The target is a type II toxin-antitoxin system RelE/ParE family toxin from Actinomycetes.

Target sequence: MAWDVQMTKEVRKWLRQLSPGDLRRAERRLDQLATNGPELSMPHARQLDKNLYELRFTASNVEQRVTYTFEPERRVITLTQFRKQRQRETRHVQRAREVARDWHRQRAHFEQRGGKDPLDDTTRWRPKP

Starting minibinder: MILDFDEFIRQYPEFADDLPVLRPVKGRDPASLSADTLTPEELAVFEREYRRYLRMMRRLLAA

Predicted starting complex, target first:
């Protein structure tokens, strides 16, 4: 059973900037996320808050983090990316919380009232069959 | 922004040691690798990986 991983503009832009080797490493971790969903755990993923997680890997000789959240219908939304440069990254985690909250608010608004669907601005990590 | 094949070869190999598909080229000096210096087996590996890279980059650039 595969999970539908979606890239926000921030995550997609960051992926485009990676070297081929680093992109291959990111691909492996994102494919693990797509395969395992909520079962993905340390050392590759860590829960940050209720329904907020970070994907963990090294790229460009720096620890990288991609935050993500789950939706219904086996959907995983990647939200933010940051480089881990300190033992604690409180500012980046707080930003991820805010982005996740805004995402879920916008999705609920769309489902209730219509209008702009935030999913229209994401890109699938892998095409659906 | 999309690398050509020789640039791809030079930047790809040394951190992919957990990829069995690159085993034939493991241990070689990446600076010595090019389309001109690869064996047919090695070339097939890099061509397959380059097509994978191109597919990914096209998706990341398309929006």
């Amino acid at each position: 059973m595969a999970w539908d991983v979606q890239m926000t503009k921030e995550v997609r832009k960051w992926l485009r900037q990676l070297s081929p080797g680093d992109l291959r490493r990111a691909e492996r971790r994102l494919d693990q996320l797509a395969t395992n969903g909520p079962e993905l755990s340390m050392p590759h993923a860590r829960q940050l808050d209720k329904n907020l997680y970070e994907l963990r890997f090294t790229a460009s000789n720096v620890e990288q983090r991609v935050t993500y959240t789950f939706e219904p219908e086996r959907r995983v939304i990647t939200l933010t990316q940051f480089r881990k440069q300190r033992q604690r990254e409180t500012r980046h985690v707080q930003r991820a919380r805010e982005v996740a909250r805004d995402w879920h608010r916008q999705r609920a608004h769309f489902e209730q009232r219509g209008g702009k669907d935030p999913l229209d601005d994401t890109t699938r990590w892998r095409p659906k069959p | 922004m999309i690398l050509d094949f020789d640039e791809f070869i030079r930047q790809y190999p040394e951190f992919a040691d957990d990829l069995p598909v690159l085993r034939p080229v493991k241990g070689r000096d990446p600076a010595s690798l090019s389309a001109d210096t690869l064996t047919p087996e090695e070339l097939a590996v890099f061509e397959r990986e380059y097509r994978r890279y191109l597919r990914m980059m096209r998706r990341l650039l398309a929006a």

All structures and effects on binding described here are computed predictions, not measurements.

What happens when the binder's third helix receives R52->D?

Prediction: The change is advantageous. R52 forms a salt bridge with the target's E27 but sits close to its R24 and R126. D52 pairs with R24 instead, the pose shifts, and the binder's R55 takes up E27. Relief of repulsion between positive charges plausibly contributes. This design becomes the incumbent.

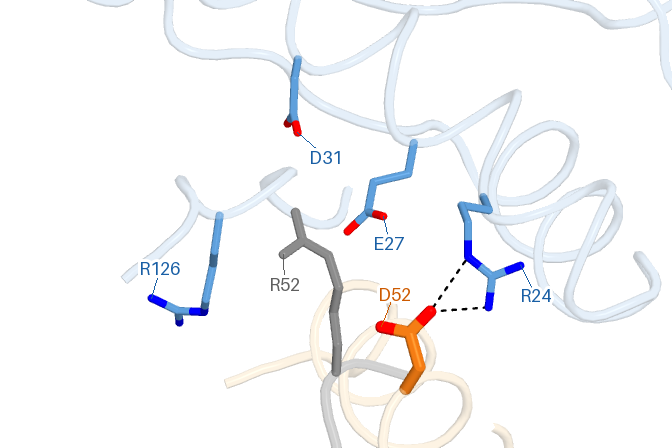
R52->D near target R24, E27, D31 and R126, with the old side chain gray, the new one orange and target residues blue. Dashes in these pictures mark polar contacts in a single prediction; a bond that most other predictions lack is treated as absent in the text.

How does F15->W, in the first helix, compare?

Prediction: It destabilizes the complex. F15 rests on the target's P20, and the larger ring also reaches G21. The pose moves, however: binder D18 gains salt bridges, but Y12 leaves target S19 and P20, and D52 loses target R24. The extra bulk may cost more than it adds. F15 stays.

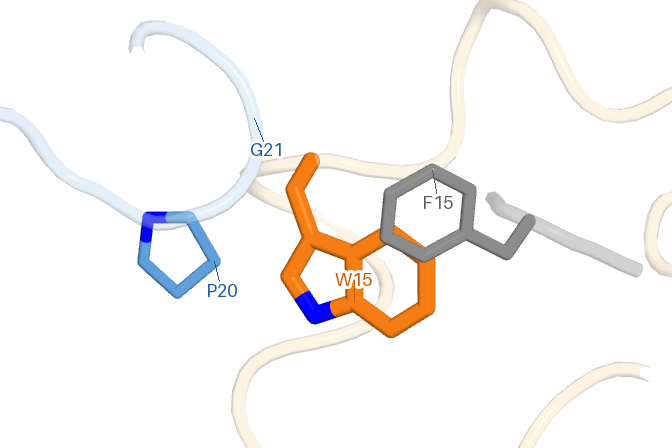
F15->W beside target P20 and G21, with the old binder laid onto the new pose.

Back on the third helix, what does R59->L do?

Prediction: The complex is stabilized. R59 forms salt bridges with the target's E27 and D31 and hydrogen-bonds to its R126 backbone. Leucine gives these up and lies against target T123, W125 and R126, suggesting that this strand region suits a compact nonpolar group. The pose shifts too, with binder L3 and Q11 returning to target P20 and D52 parting from target R24. The incumbent now carries R52->D+R59->L.

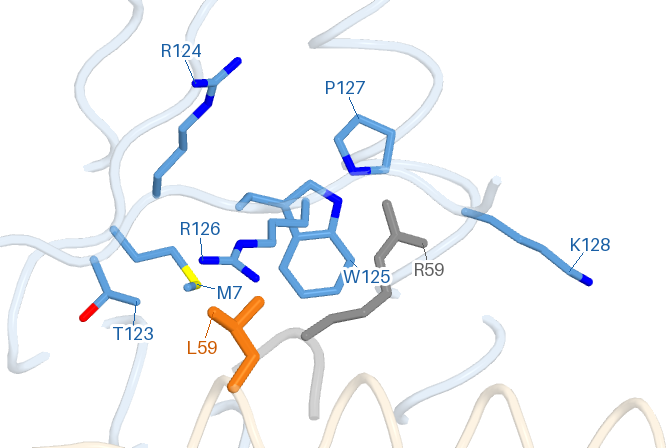
R59->L among target M7, T123, R124, W125, R126, P127 and K128.

What about leucine in the first helix, F15->L?

Prediction: This is severely damaging. In the incumbent, F15 covers the target's P20, G21 and R24. With leucine, no reliable binding arrangement emerges, so there are no new contacts to explain the loss. Keeping the position hydrophobic is evidently not enough.

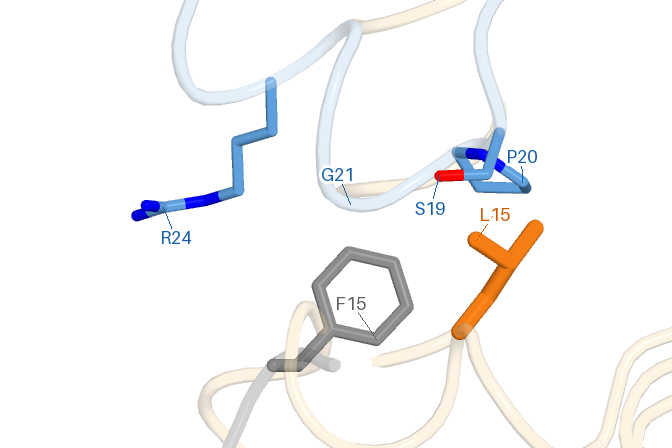
F15->L, laid onto the earlier pose, near target S19, P20, G21 and R24.

How does the binder respond to D52->P?

Prediction: The complex is greatly destabilized. D52 now lies against the target's K128 and near the like-charged E27, so it might seem expendable. Yet the proline design has no dependable pose. Proline lacks the backbone hydrogen that a helix needs, and it probably distorts this one.

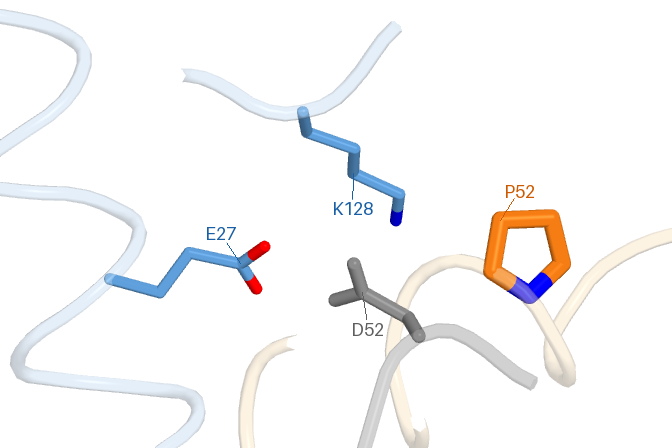
D52->P, laid onto the earlier pose, near target E27 and K128.

What follows from an aromatic ring, L59->Y?

Prediction: The change is highly damaging. Tyrosine keeps the target's T123 and R126, reaches P127 and hydrogen-bonds to the R124 backbone, but loses leucine's contact with W125. Binder R55 also loses its salt bridge to target E27. The ring seems a poor fit despite its new bond, and L59 remains.

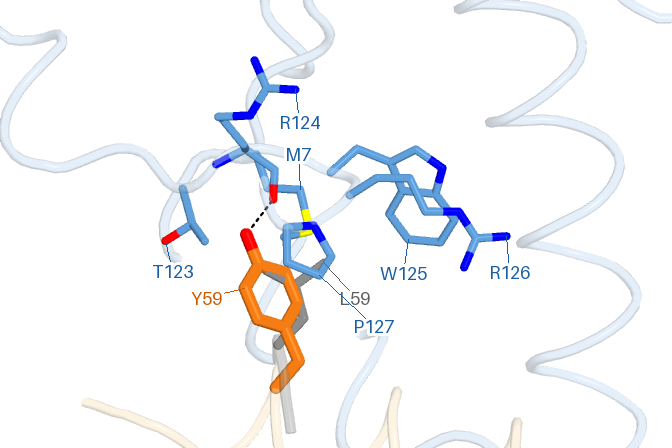
L59->Y among target M7, T123, R124, W125, R126 and P127.

Does reversing a first-helix charge, E14->K, help or hurt?

Prediction: It destabilizes the complex. E14 hydrogen-bonds to the target's S19 and the backbone of G21, whereas lysine merely leans on S19. A carboxylate can accept hydrogen bonds at the start of this target helix, and lysine cannot, which likely explains the loss.

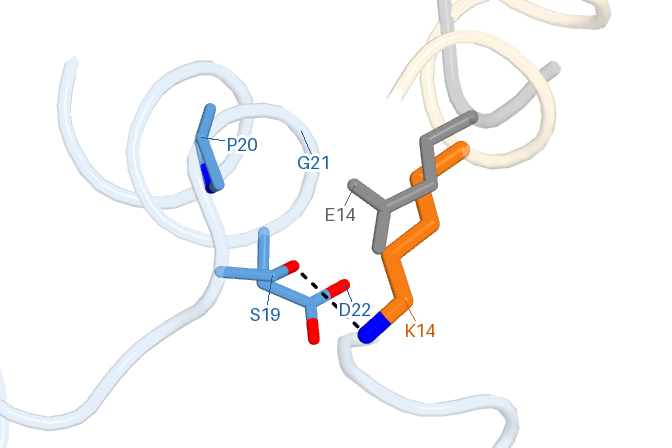
E14->K beside target S19, P20, G21 and D22.

What comes of L60->M, near the binder's C terminus?

Prediction: The effect is severely damaging. L60 nestles among the target's M7, R12, L15, R16 and L23, while the methionine design cannot be placed with confidence. This site may need the branched shape of leucine, which a longer, more flexible chain does not reproduce.

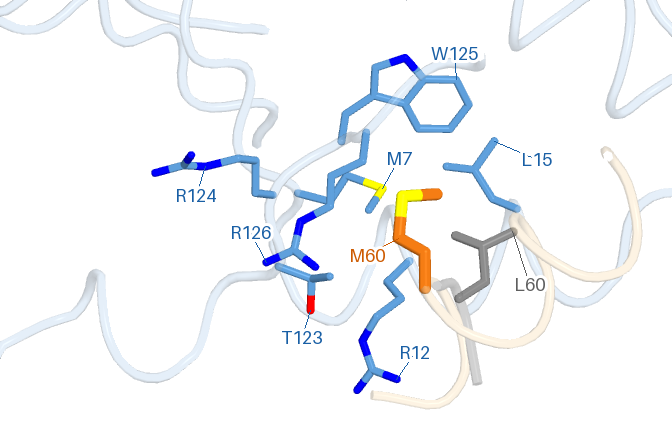
L60->M with target M7, R12, L15, T123, R124, W125 and R126.

What if a side chain is removed altogether, with F15->G?

Prediction: This is damaging. The ring's packing on target P20, G21 and R24 dwindles to glancing contact with G21, R24 and R25. Binder Y12 moves onto P20 and R24, but E14 loses its hydrogen bonds. Glycine may also loosen the helix. The incumbent stands.

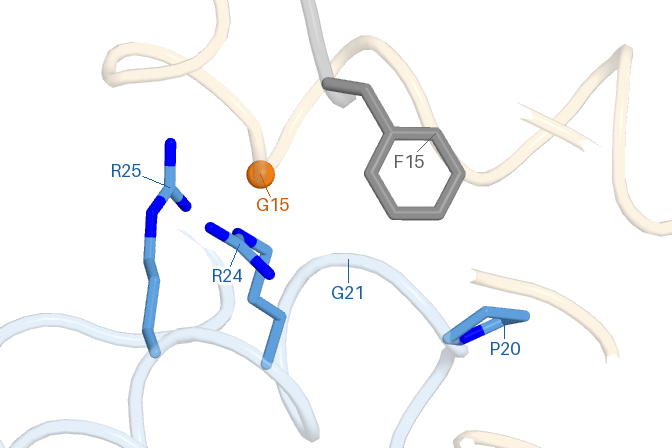
F15->G near target P20, G21, R24 and R25.

In the loop after the first helix, how does L19->Q fare?

Prediction: The complex is destabilized. Leucine lies against the target's R24, which glutamine only grazes, and neighboring binder D18 loses its salt bridge to target R25. A nonpolar side chain may sit better along the hydrocarbon part of arginine.

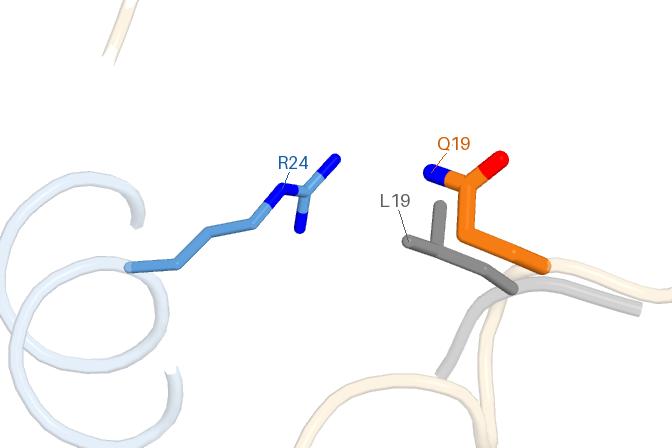
L19->Q beside target R24.

And what of F8->M, earlier in the binder?

Prediction: It is strongly destabilizing. F8 rests on the target's P20, and with methionine no credible pose is found. Aromatic rings stack well against proline, so the flat face may matter here, though F8 could also support the binder's own fold.

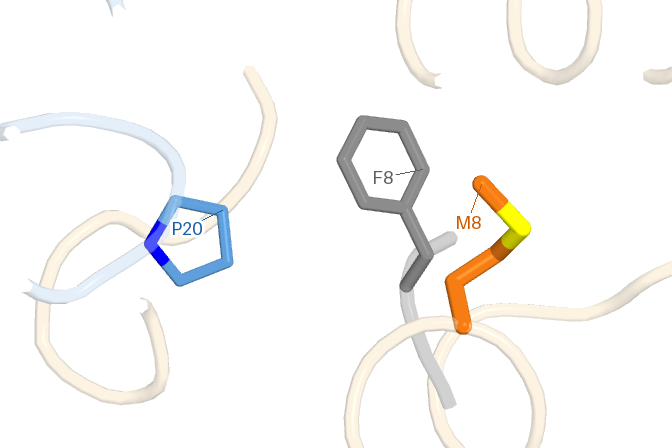
F8->M, laid onto the earlier pose, beside target P20.

Returning to the loop, what does L19->K bring?

Prediction: The change is damaging. Leucine's contact with target R24 disappears, and lysine places a positive charge near target R28. As with glutamine, binder D18 loses target R25. Both results suggest value in leucine's packing, with repulsion a possible added cost here.

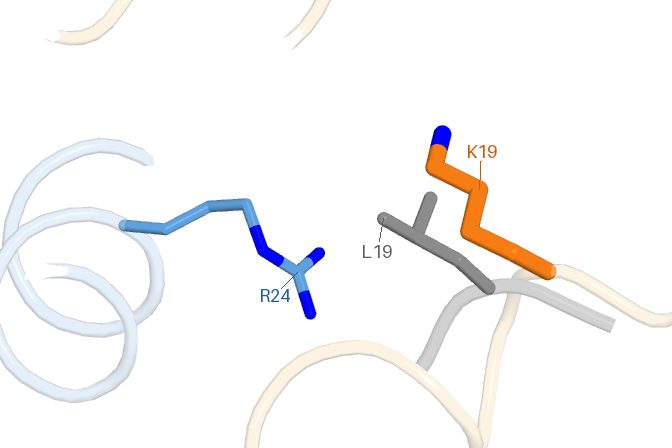
L19->K beside target R24.

Where does Y53->R, in the third helix, leave the design?

Prediction: The complex is heavily destabilized. Y53 is another ring against the target's P20, and the arginine design yields no trustworthy arrangement. Losing that ring while adding positive charge near an arginine-rich target helix could account for this.

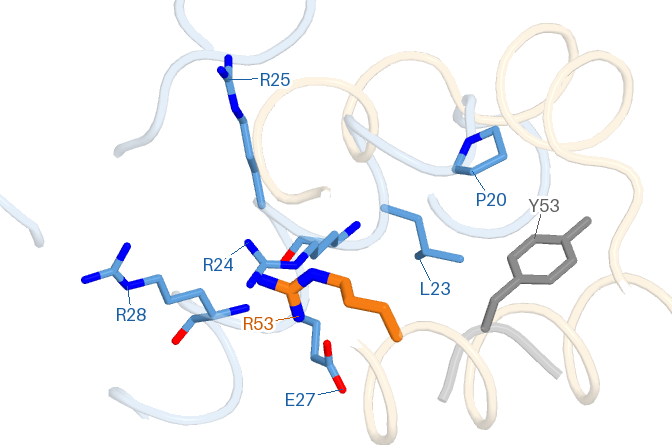
Y53->R, laid onto the earlier pose, near target P20, L23, R24, R25, E27 and R28.

What is the effect of the charge reversal R55->E?

Prediction: It is very damaging. R55 pairs with the target's E27, hydrogen-bonds to the R126 backbone and touches P129. The glutamate design has no reliable pose. An acid cannot replace those polar interactions and would probably repel E27, so R55 stays.

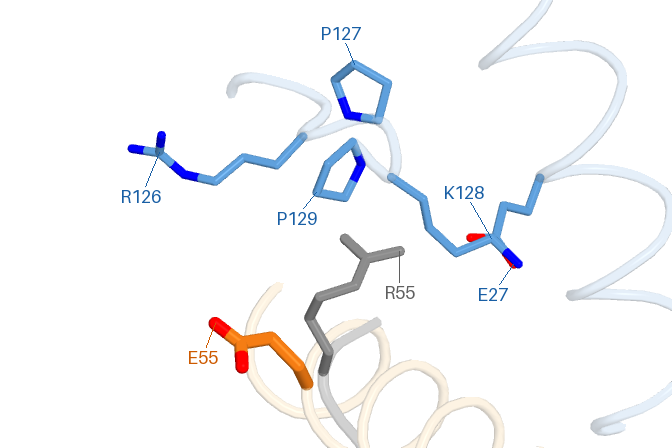
R55->E with target E27, R126, P127, K128 and P129.

How does serine do in the first helix, as F15->S?

Prediction: The change is advantageous. Serine gives up the ring's packing on target P20, G21 and R24 and hydrogen-bonds to the G21 backbone. Binder Y12 settles against all three and hydrogen-bonds to R24, although D18 loses target R25. Glycine also lets Y12 in, but offers no hydroxyl and loses E14's bonds. Set beside tryptophan and leucine as well, this suggests that small size combined with a hydrogen bond is what pays. S15 joins the incumbent.

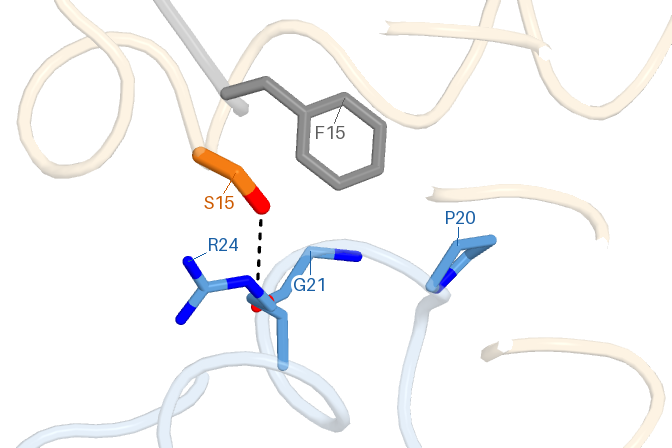
F15->S beside target P20, G21 and R24.

What happens with M56->I, in the third helix?

Prediction: It destabilizes the complex. Isoleucine touches the same target residues as methionine, L23, E27 and W125, so the contacts do not explain the result. M56 is kept.

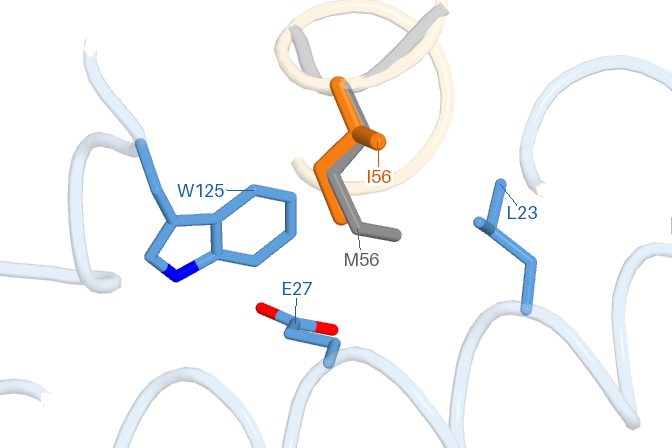
M56->I among target L23, E27 and W125.

The best design overall carries R52->D+R59->L+F15->S. It is predicted to be far more favorable than the start, with a confidently modelled interface.

Final sequence: MILDFDEFIRQYPESADDLPVLRPVKGRDPASLSADTLTPEELAVFEREYRDYLRMMRLLLAA

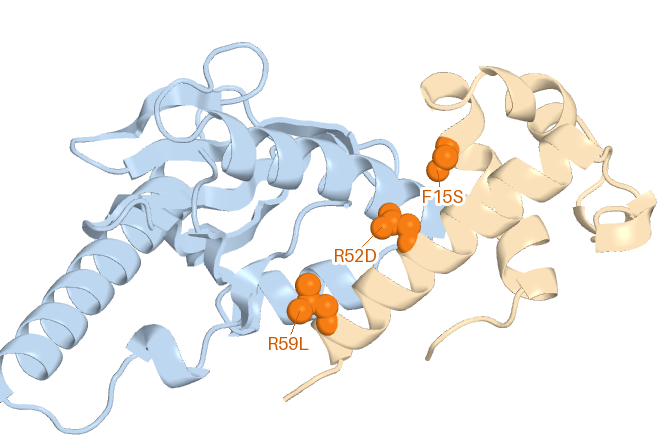
The whole final complex, with the target pale blue, the binder pale orange and side chains that differ from the start as orange spheres.

What, then, does this target want from a binder? The predictions favor aromatic rings at binder F8 and Y53 against target P20, joined by Y12, with a small hydrogen-bonding serine at 15 and an acceptor at E14 beside target S19 and G21. They favor nonpolar side chains of particular shape on the third helix: M56 against target L23 and W125, L59 against M7, T123 and W125, and L60 among M7, R12, L15, R16 and L23. Charges are best matched locally, with binder R55 facing target E27, aspartate rather than arginine at 52, and the unvaried D18 and E49 meeting target R28, R24 and K128.

The predictions disfavor proline at binder position 52, tyrosine at 59, reversed charges at 14 and 55, arginine at 53, polar replacements for L19, and tryptophan, leucine or glycine at 15. Even mild-looking hydrophobic swaps at 8, 56 and 60 are expected to weaken binding.